Researcher: The target is a JAB domain-containing protein from Bacteroidota, possibly just one domain of it: MSEEEIELFNRIKSSGGPGRNRGNIIGFYPSDEFLRTLTIEYKAEFASIFTMGINTHYLWVGTIDSILLPATLNDNHEILIKHTHPKGTPQPSHFDINWLIQAQENGSPQIKSMILPIGIDRISFDINTPCI

The starting binder is a nanobody: QVQLVESGGGSVQAGGSLRLSCAASGSLLSDYGVAWFRQAPGKGREGVAVIDFVILYADAVKGRFTISQDNAKNTLYLQMNSLKPEDTAMYYCAAADEFYPDDNRLSLALFDYWGQGTQVTVSS

Backbone model:
């Protein structure tokens, strides 16, 4: 992990954890390793979200088996770059696919996203990827 | 390591159309950010279109060129319509290991793998 990631990890720990169903501006593009480390430590889904136009990175946190993505999902400027699956599921869920479909219906230019399943290499998906 | 091979270049009169293809092997294109670049004689290589999390086009080609990807054939395409003499260049297929979420997604520095290029010549 980078110096920025170590510092943020320590701040989250000092605060008693990452919270739930919220996002934080983080000022950098988080690595797969960082998201996987947070996911293992806190047993929750983590997402990297990027806001186009203002070039801003967010770290979003959910629960062990779900993530409630930001209210700005209907804004075509929010890009879901990648999110973790704490239980190691290697396929997108119906919710993952539906999120991407709804984003496109709302005018988002996003065409694909990534999953980081714990214990398995990253996997990309689009609206046509078979889901569970 | 992904290998990229372009085809479909040629000569055409202004106003014509061409479709470029980029066949990939060794890896799935769906796991990469993928793009078309071009280089006119005596000029630097410039981005034309990219597919990563989004699809983006250079201003000079918007509305005339369409980038697309067929994952079943592991092939990237560039449909070029309403061609102009200014479009004359060597066209390159490129791929990036990392998706870098940056508004400057057409940057050469983001792309690690390159094809050999295919020549497109547009006459007046």

Where does it sit?

Modeller: Mostly against target strands bearing F50, I81, M114 and S124, and loops bearing Y29, I111, K112 and R122. All structures and outcomes here are computed and await experimental testing. Numbering is sequential along each chain, with no antibody scheme.

Researcher: If the starting design, our first incumbent, acquires R105H, which way does binding move?

Modeller: Probably nowhere, so the incumbent stays. This CDR3 arginine only grazes target F50 and M52, and histidine finds no lasting contact.

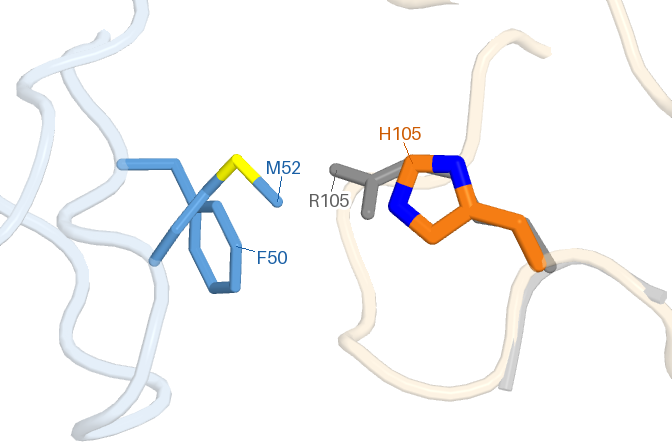
R105H beside target F50 and M52, with the old side chain gray, the new orange and target residues blue. Dashes in these pictures mark polar contacts in a single prediction; a bond that most other predictions lack is treated as absent in the text.

Researcher: Do D31S and D52N together weaken the interaction?

Modeller: No, it is predicted to be essentially unaffected, and neither is kept. Both positions, in CDR1 and CDR2 respectively, touch the target only lightly before and after.

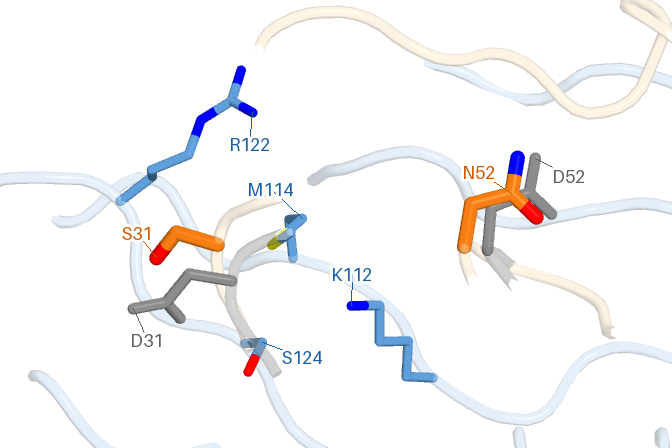
D31S and D52N near target K112, M114, R122 and S124.

Researcher: How does I51F with F53Y stack up?

Modeller: Ahead in predicted binding, becoming the incumbent. In CDR2, F51 rests against target I111, which isoleucine only brushed. Y53 keeps most of phenylalanine's packing and adds a hydrogen bond to target I81's backbone. Either change could be responsible.

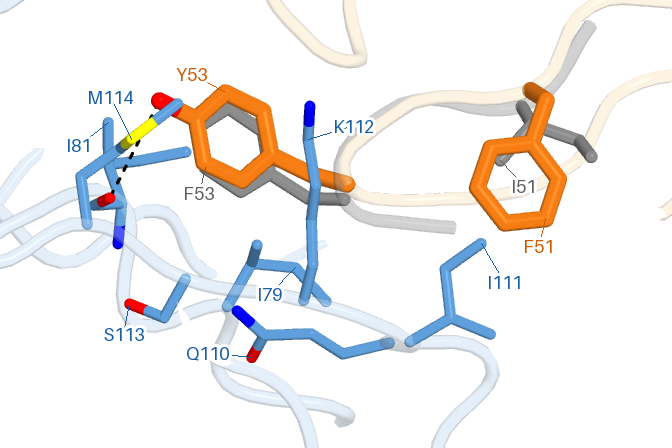
I51F and F53Y with target I81, I111, S113 and M114.

Researcher: Would a variant with Y53G and D102W lose grip?

Modeller: Yes, its predicted grip loosens sharply, and no reliable pose emerges. Glycine removes the ring lying against target I81, S113 and M114, while tryptophan replaces a CDR3 aspartate hydrogen-bonded to target Y29. This step cannot separate their effects.

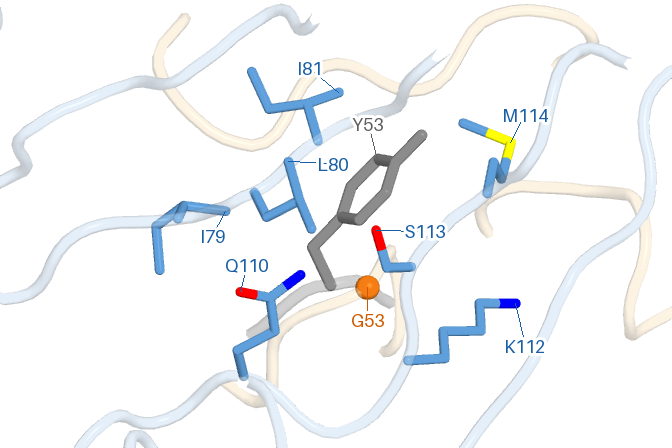
Y53G amid target I79, I81, S113 and M114.

Researcher: Is P101E an upgrade?

Modeller: No, it is a large predicted downgrade, leaving the binder's placement uncertain. This CDR3 proline nestles against target Y29, F50 and I81. Glutamate plausibly puts charge into that hydrophobic patch while freeing a loop that proline constrains.

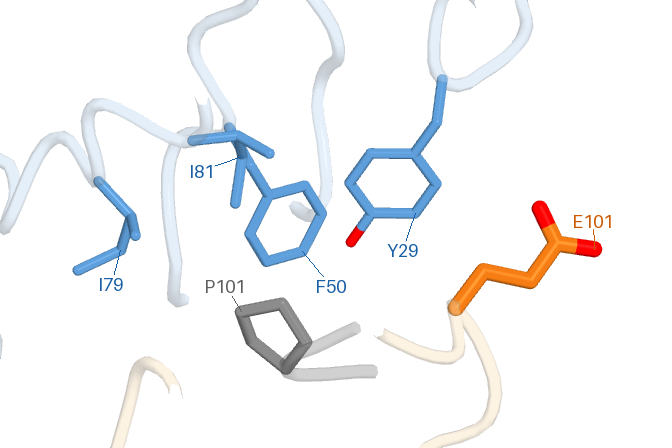
P101E laid onto the earlier design's pose, beside target Y29, F50, I79 and I81.

Researcher: Suppose the incumbent acquires Y53R and I55V. Where does binding go?

Modeller: It is expected to stay flat, so neither carries forward. R53 preserves packing with target I81 and M114 and the bond to I81's backbone, though it approaches the like-charged target R122. The shorter V55 in CDR2 only skims target I111.

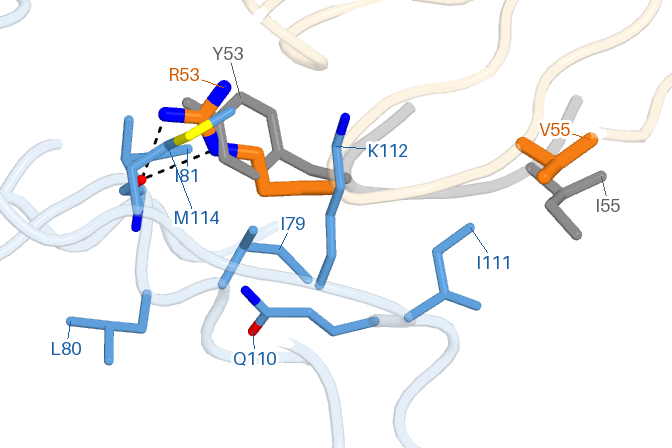
Y53R and I55V near target I81, I111 and M114.

Researcher: Does Y53R paired with Y100W weaken the interaction?

Modeller: No, the modelled interaction is about the same, and the incumbent stands. R53 behaves as before. In CDR3, W100 still covers target Y29 and I81 but loses tyrosine's hydrogen bond to target K82, suggesting that bond is dispensable here.

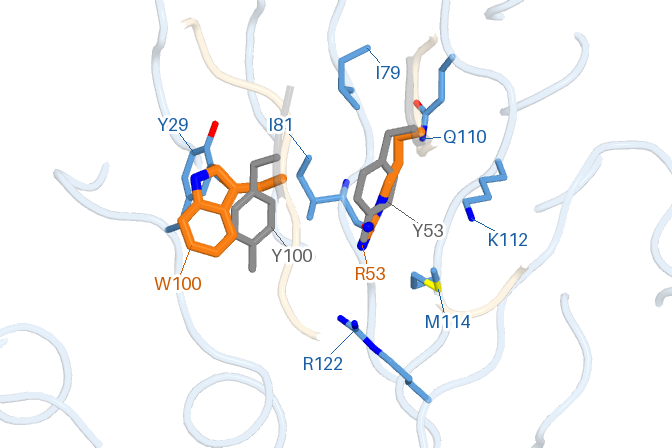
Y53R and Y100W with target Y29, I81, M114 and R122.

Researcher: How does Y100H compare with the incumbent?

Modeller: Behind it in predicted binding. Histidine keeps contact with target Y29 but loses I81 and K82, and hydrogen bonds elsewhere disappear. Since tryptophan also lacks the K82 bond, the smaller ring's failure to reach I81 is a likelier cause.

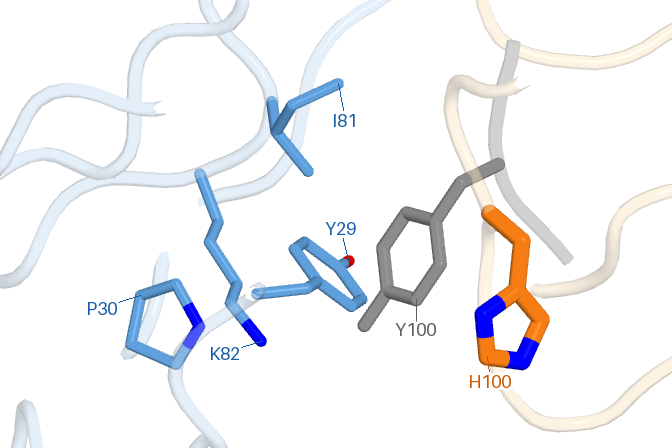
Y100H beside target Y29, P30, I81 and K82.

Researcher: With L29S and Y53L, would the binder lose grip?

Modeller: No, its computed grip tightens, making this the incumbent. CDR1 position 29 has no stable contact either way. L53 gives up the hydrogen bond to target I81 but still lies against it, and adds a backbone bond with target K112. The pose shifts, bringing binder L56 onto target P109 and binder F99 onto I81. Neither change can be credited alone.

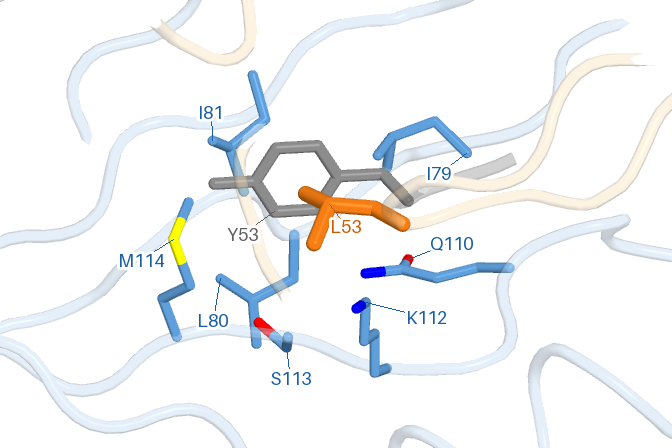
Y53L among target I81, K112, S113 and M114.

Researcher: Is D31N plus D102E an upgrade?

Modeller: No, it is a sideways move in the predictions and is not kept. Position 31 trades a hydrogen bond with target S124 for packing against target R122, while position 102 remains at the fringe of target F50.

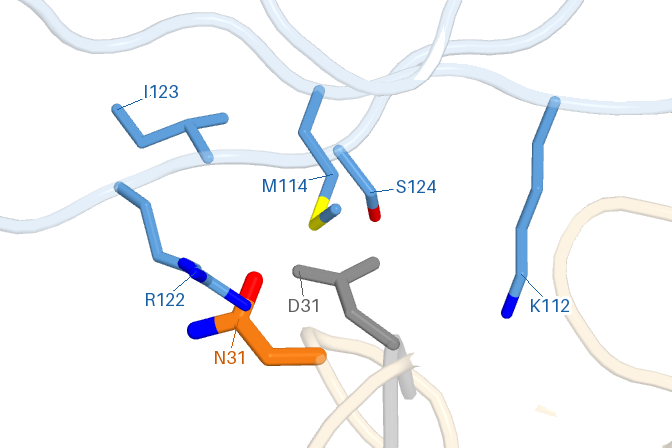
D31N near target K112, R122 and S124.

Researcher: If the incumbent takes on E98Q, which way does binding move?

Modeller: The prediction stays flat, so E98 remains. This CDR3 residue loses its salt bridge to target R122, but binder D31 forms one instead, which may compensate.

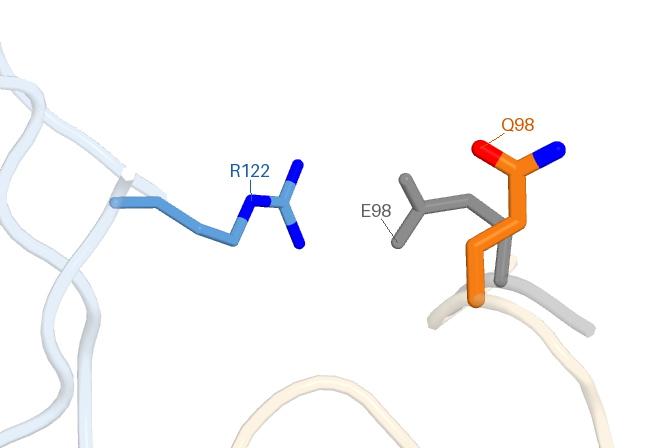
E98Q beside target R122.

Researcher: Does D31F weaken the interaction?

Modeller: No, the predicted interaction tightens greatly, giving a new incumbent. Phenylalanine loses the hydrogen bond to target S124 and only brushes target K112, M114 and R122, so its own contacts don't explain the gain. The pose shifts, and the backbones of binder S29 and S30 bond to target S124 and R122 respectively. Better seating of CDR1 may be the reason.

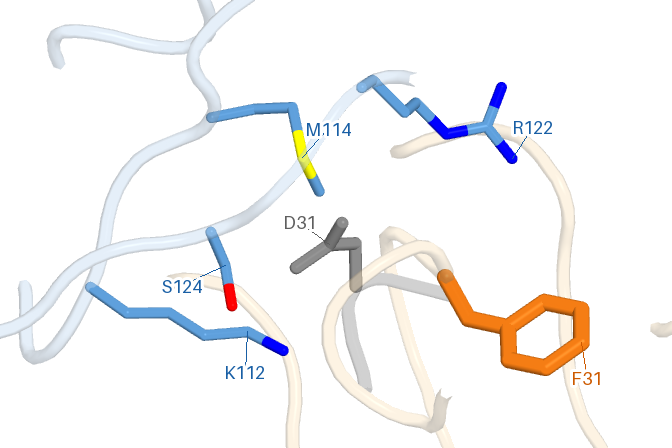
D31F with target K112, M114, R122 and S124.

Researcher: How does Y32P stack up?

Modeller: Far behind in modelled binding. This CDR1 tyrosine hydrogen-bonds to target D32 and lies against it and target K82, M114 and R122. Proline loses D32 and K82, and may also distort the loop.

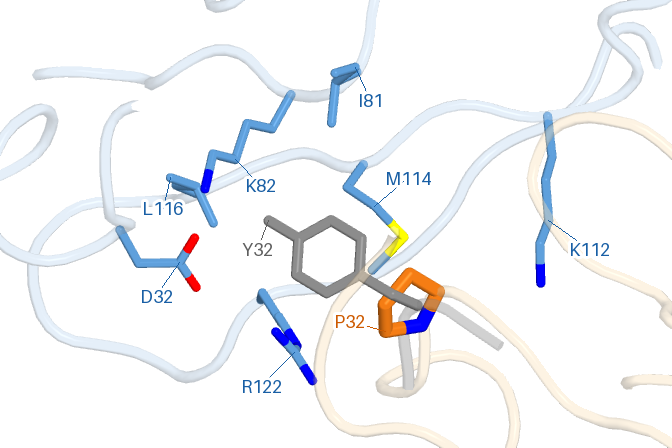
Y32P facing target D32, K82, M114 and R122.

Researcher: Would F31T with L53V lose grip?

Modeller: Yes, its grip is expected to loosen substantially. T31 only grazes target K112, and V53 no longer reaches target I81. CDR3 also loses polar links to target R122, Y29 and H57. Either change, or both, could be the cause.

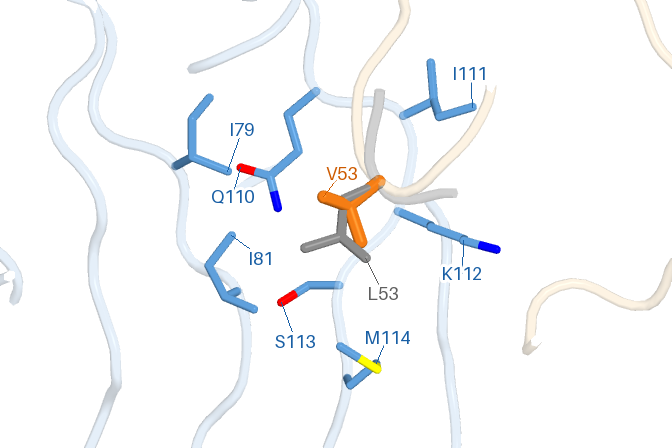
L53V near target I81, I111 and K112.

Researcher: Is D52P with D97E an upgrade?

Modeller: No, it is a predicted downgrade. Position 52 stays in light contact with target I111 and K112, while CDR3 position 97 exchanges its salt bridge with target R122 for a backbone hydrogen bond. That exchange or proline's constraint on CDR2 might account for the decline.

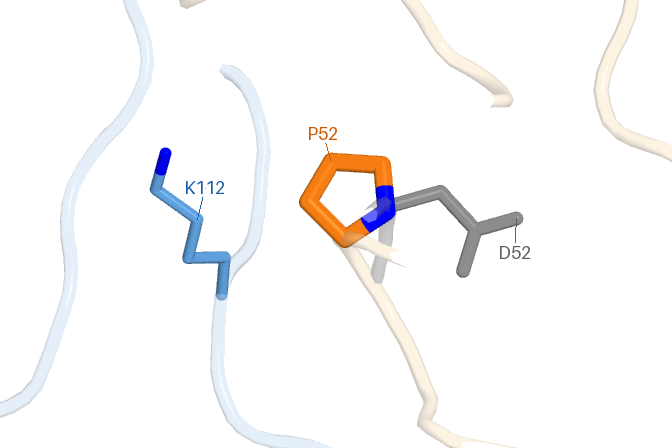
D52P beside target K112.

Researcher: Which design comes out best overall?

Modeller: The one carrying L29S, D31F, I51F and F53L relative to the start. Its interface is confidently modelled, and its predicted binding is far better: QVQLVESGGGSVQAGGSLRLSCAASGSLSSFYGVAWFRQAPGKGREGVAVFDLVILYADAVKGRFTISQDNAKNTLYLQMNSLKPEDTAMYYCAAADEFYPDDNRLSLALFDYWGQGTQVTVSS

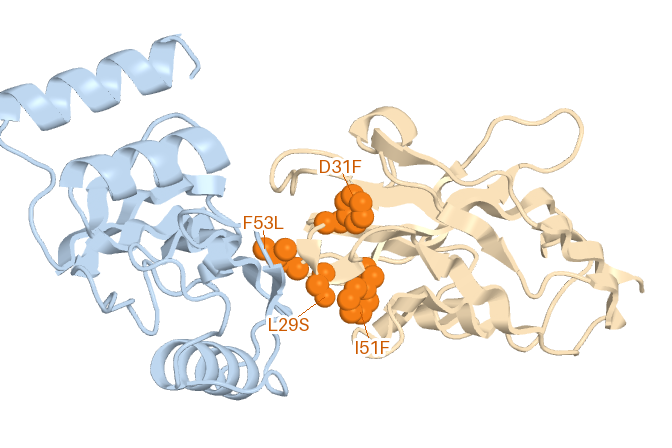
The final complex, with the target pale blue, the binder pale orange and side chains differing from the start as orange spheres.

Researcher: What does this target want from a binder?

Modeller: The predictions favor hydrophobic coverage around target I81 and I111, supported by backbone hydrogen bonds. In CDR2, that means F51 and L53, though each arrives alongside another change. Position 53 accepts varied side chains that reach I81. In CDR1, they favor F31, perhaps for how it seats the loop, and Y32 reaching target D32 and K82. In CDR3, they favor a large aromatic at 100, proline at 101 against target F50 and, more tentatively, aspartate at 97 pairing with target R122.

They argue against proline at binder position 32, histidine at 100 and glutamate at 101. Paired changes also cast doubt on glycine or valine at 53, threonine at 31, proline at 52, glutamate at 97 and tryptophan at 102. Polar swaps at the interface's edge bring no predicted gain.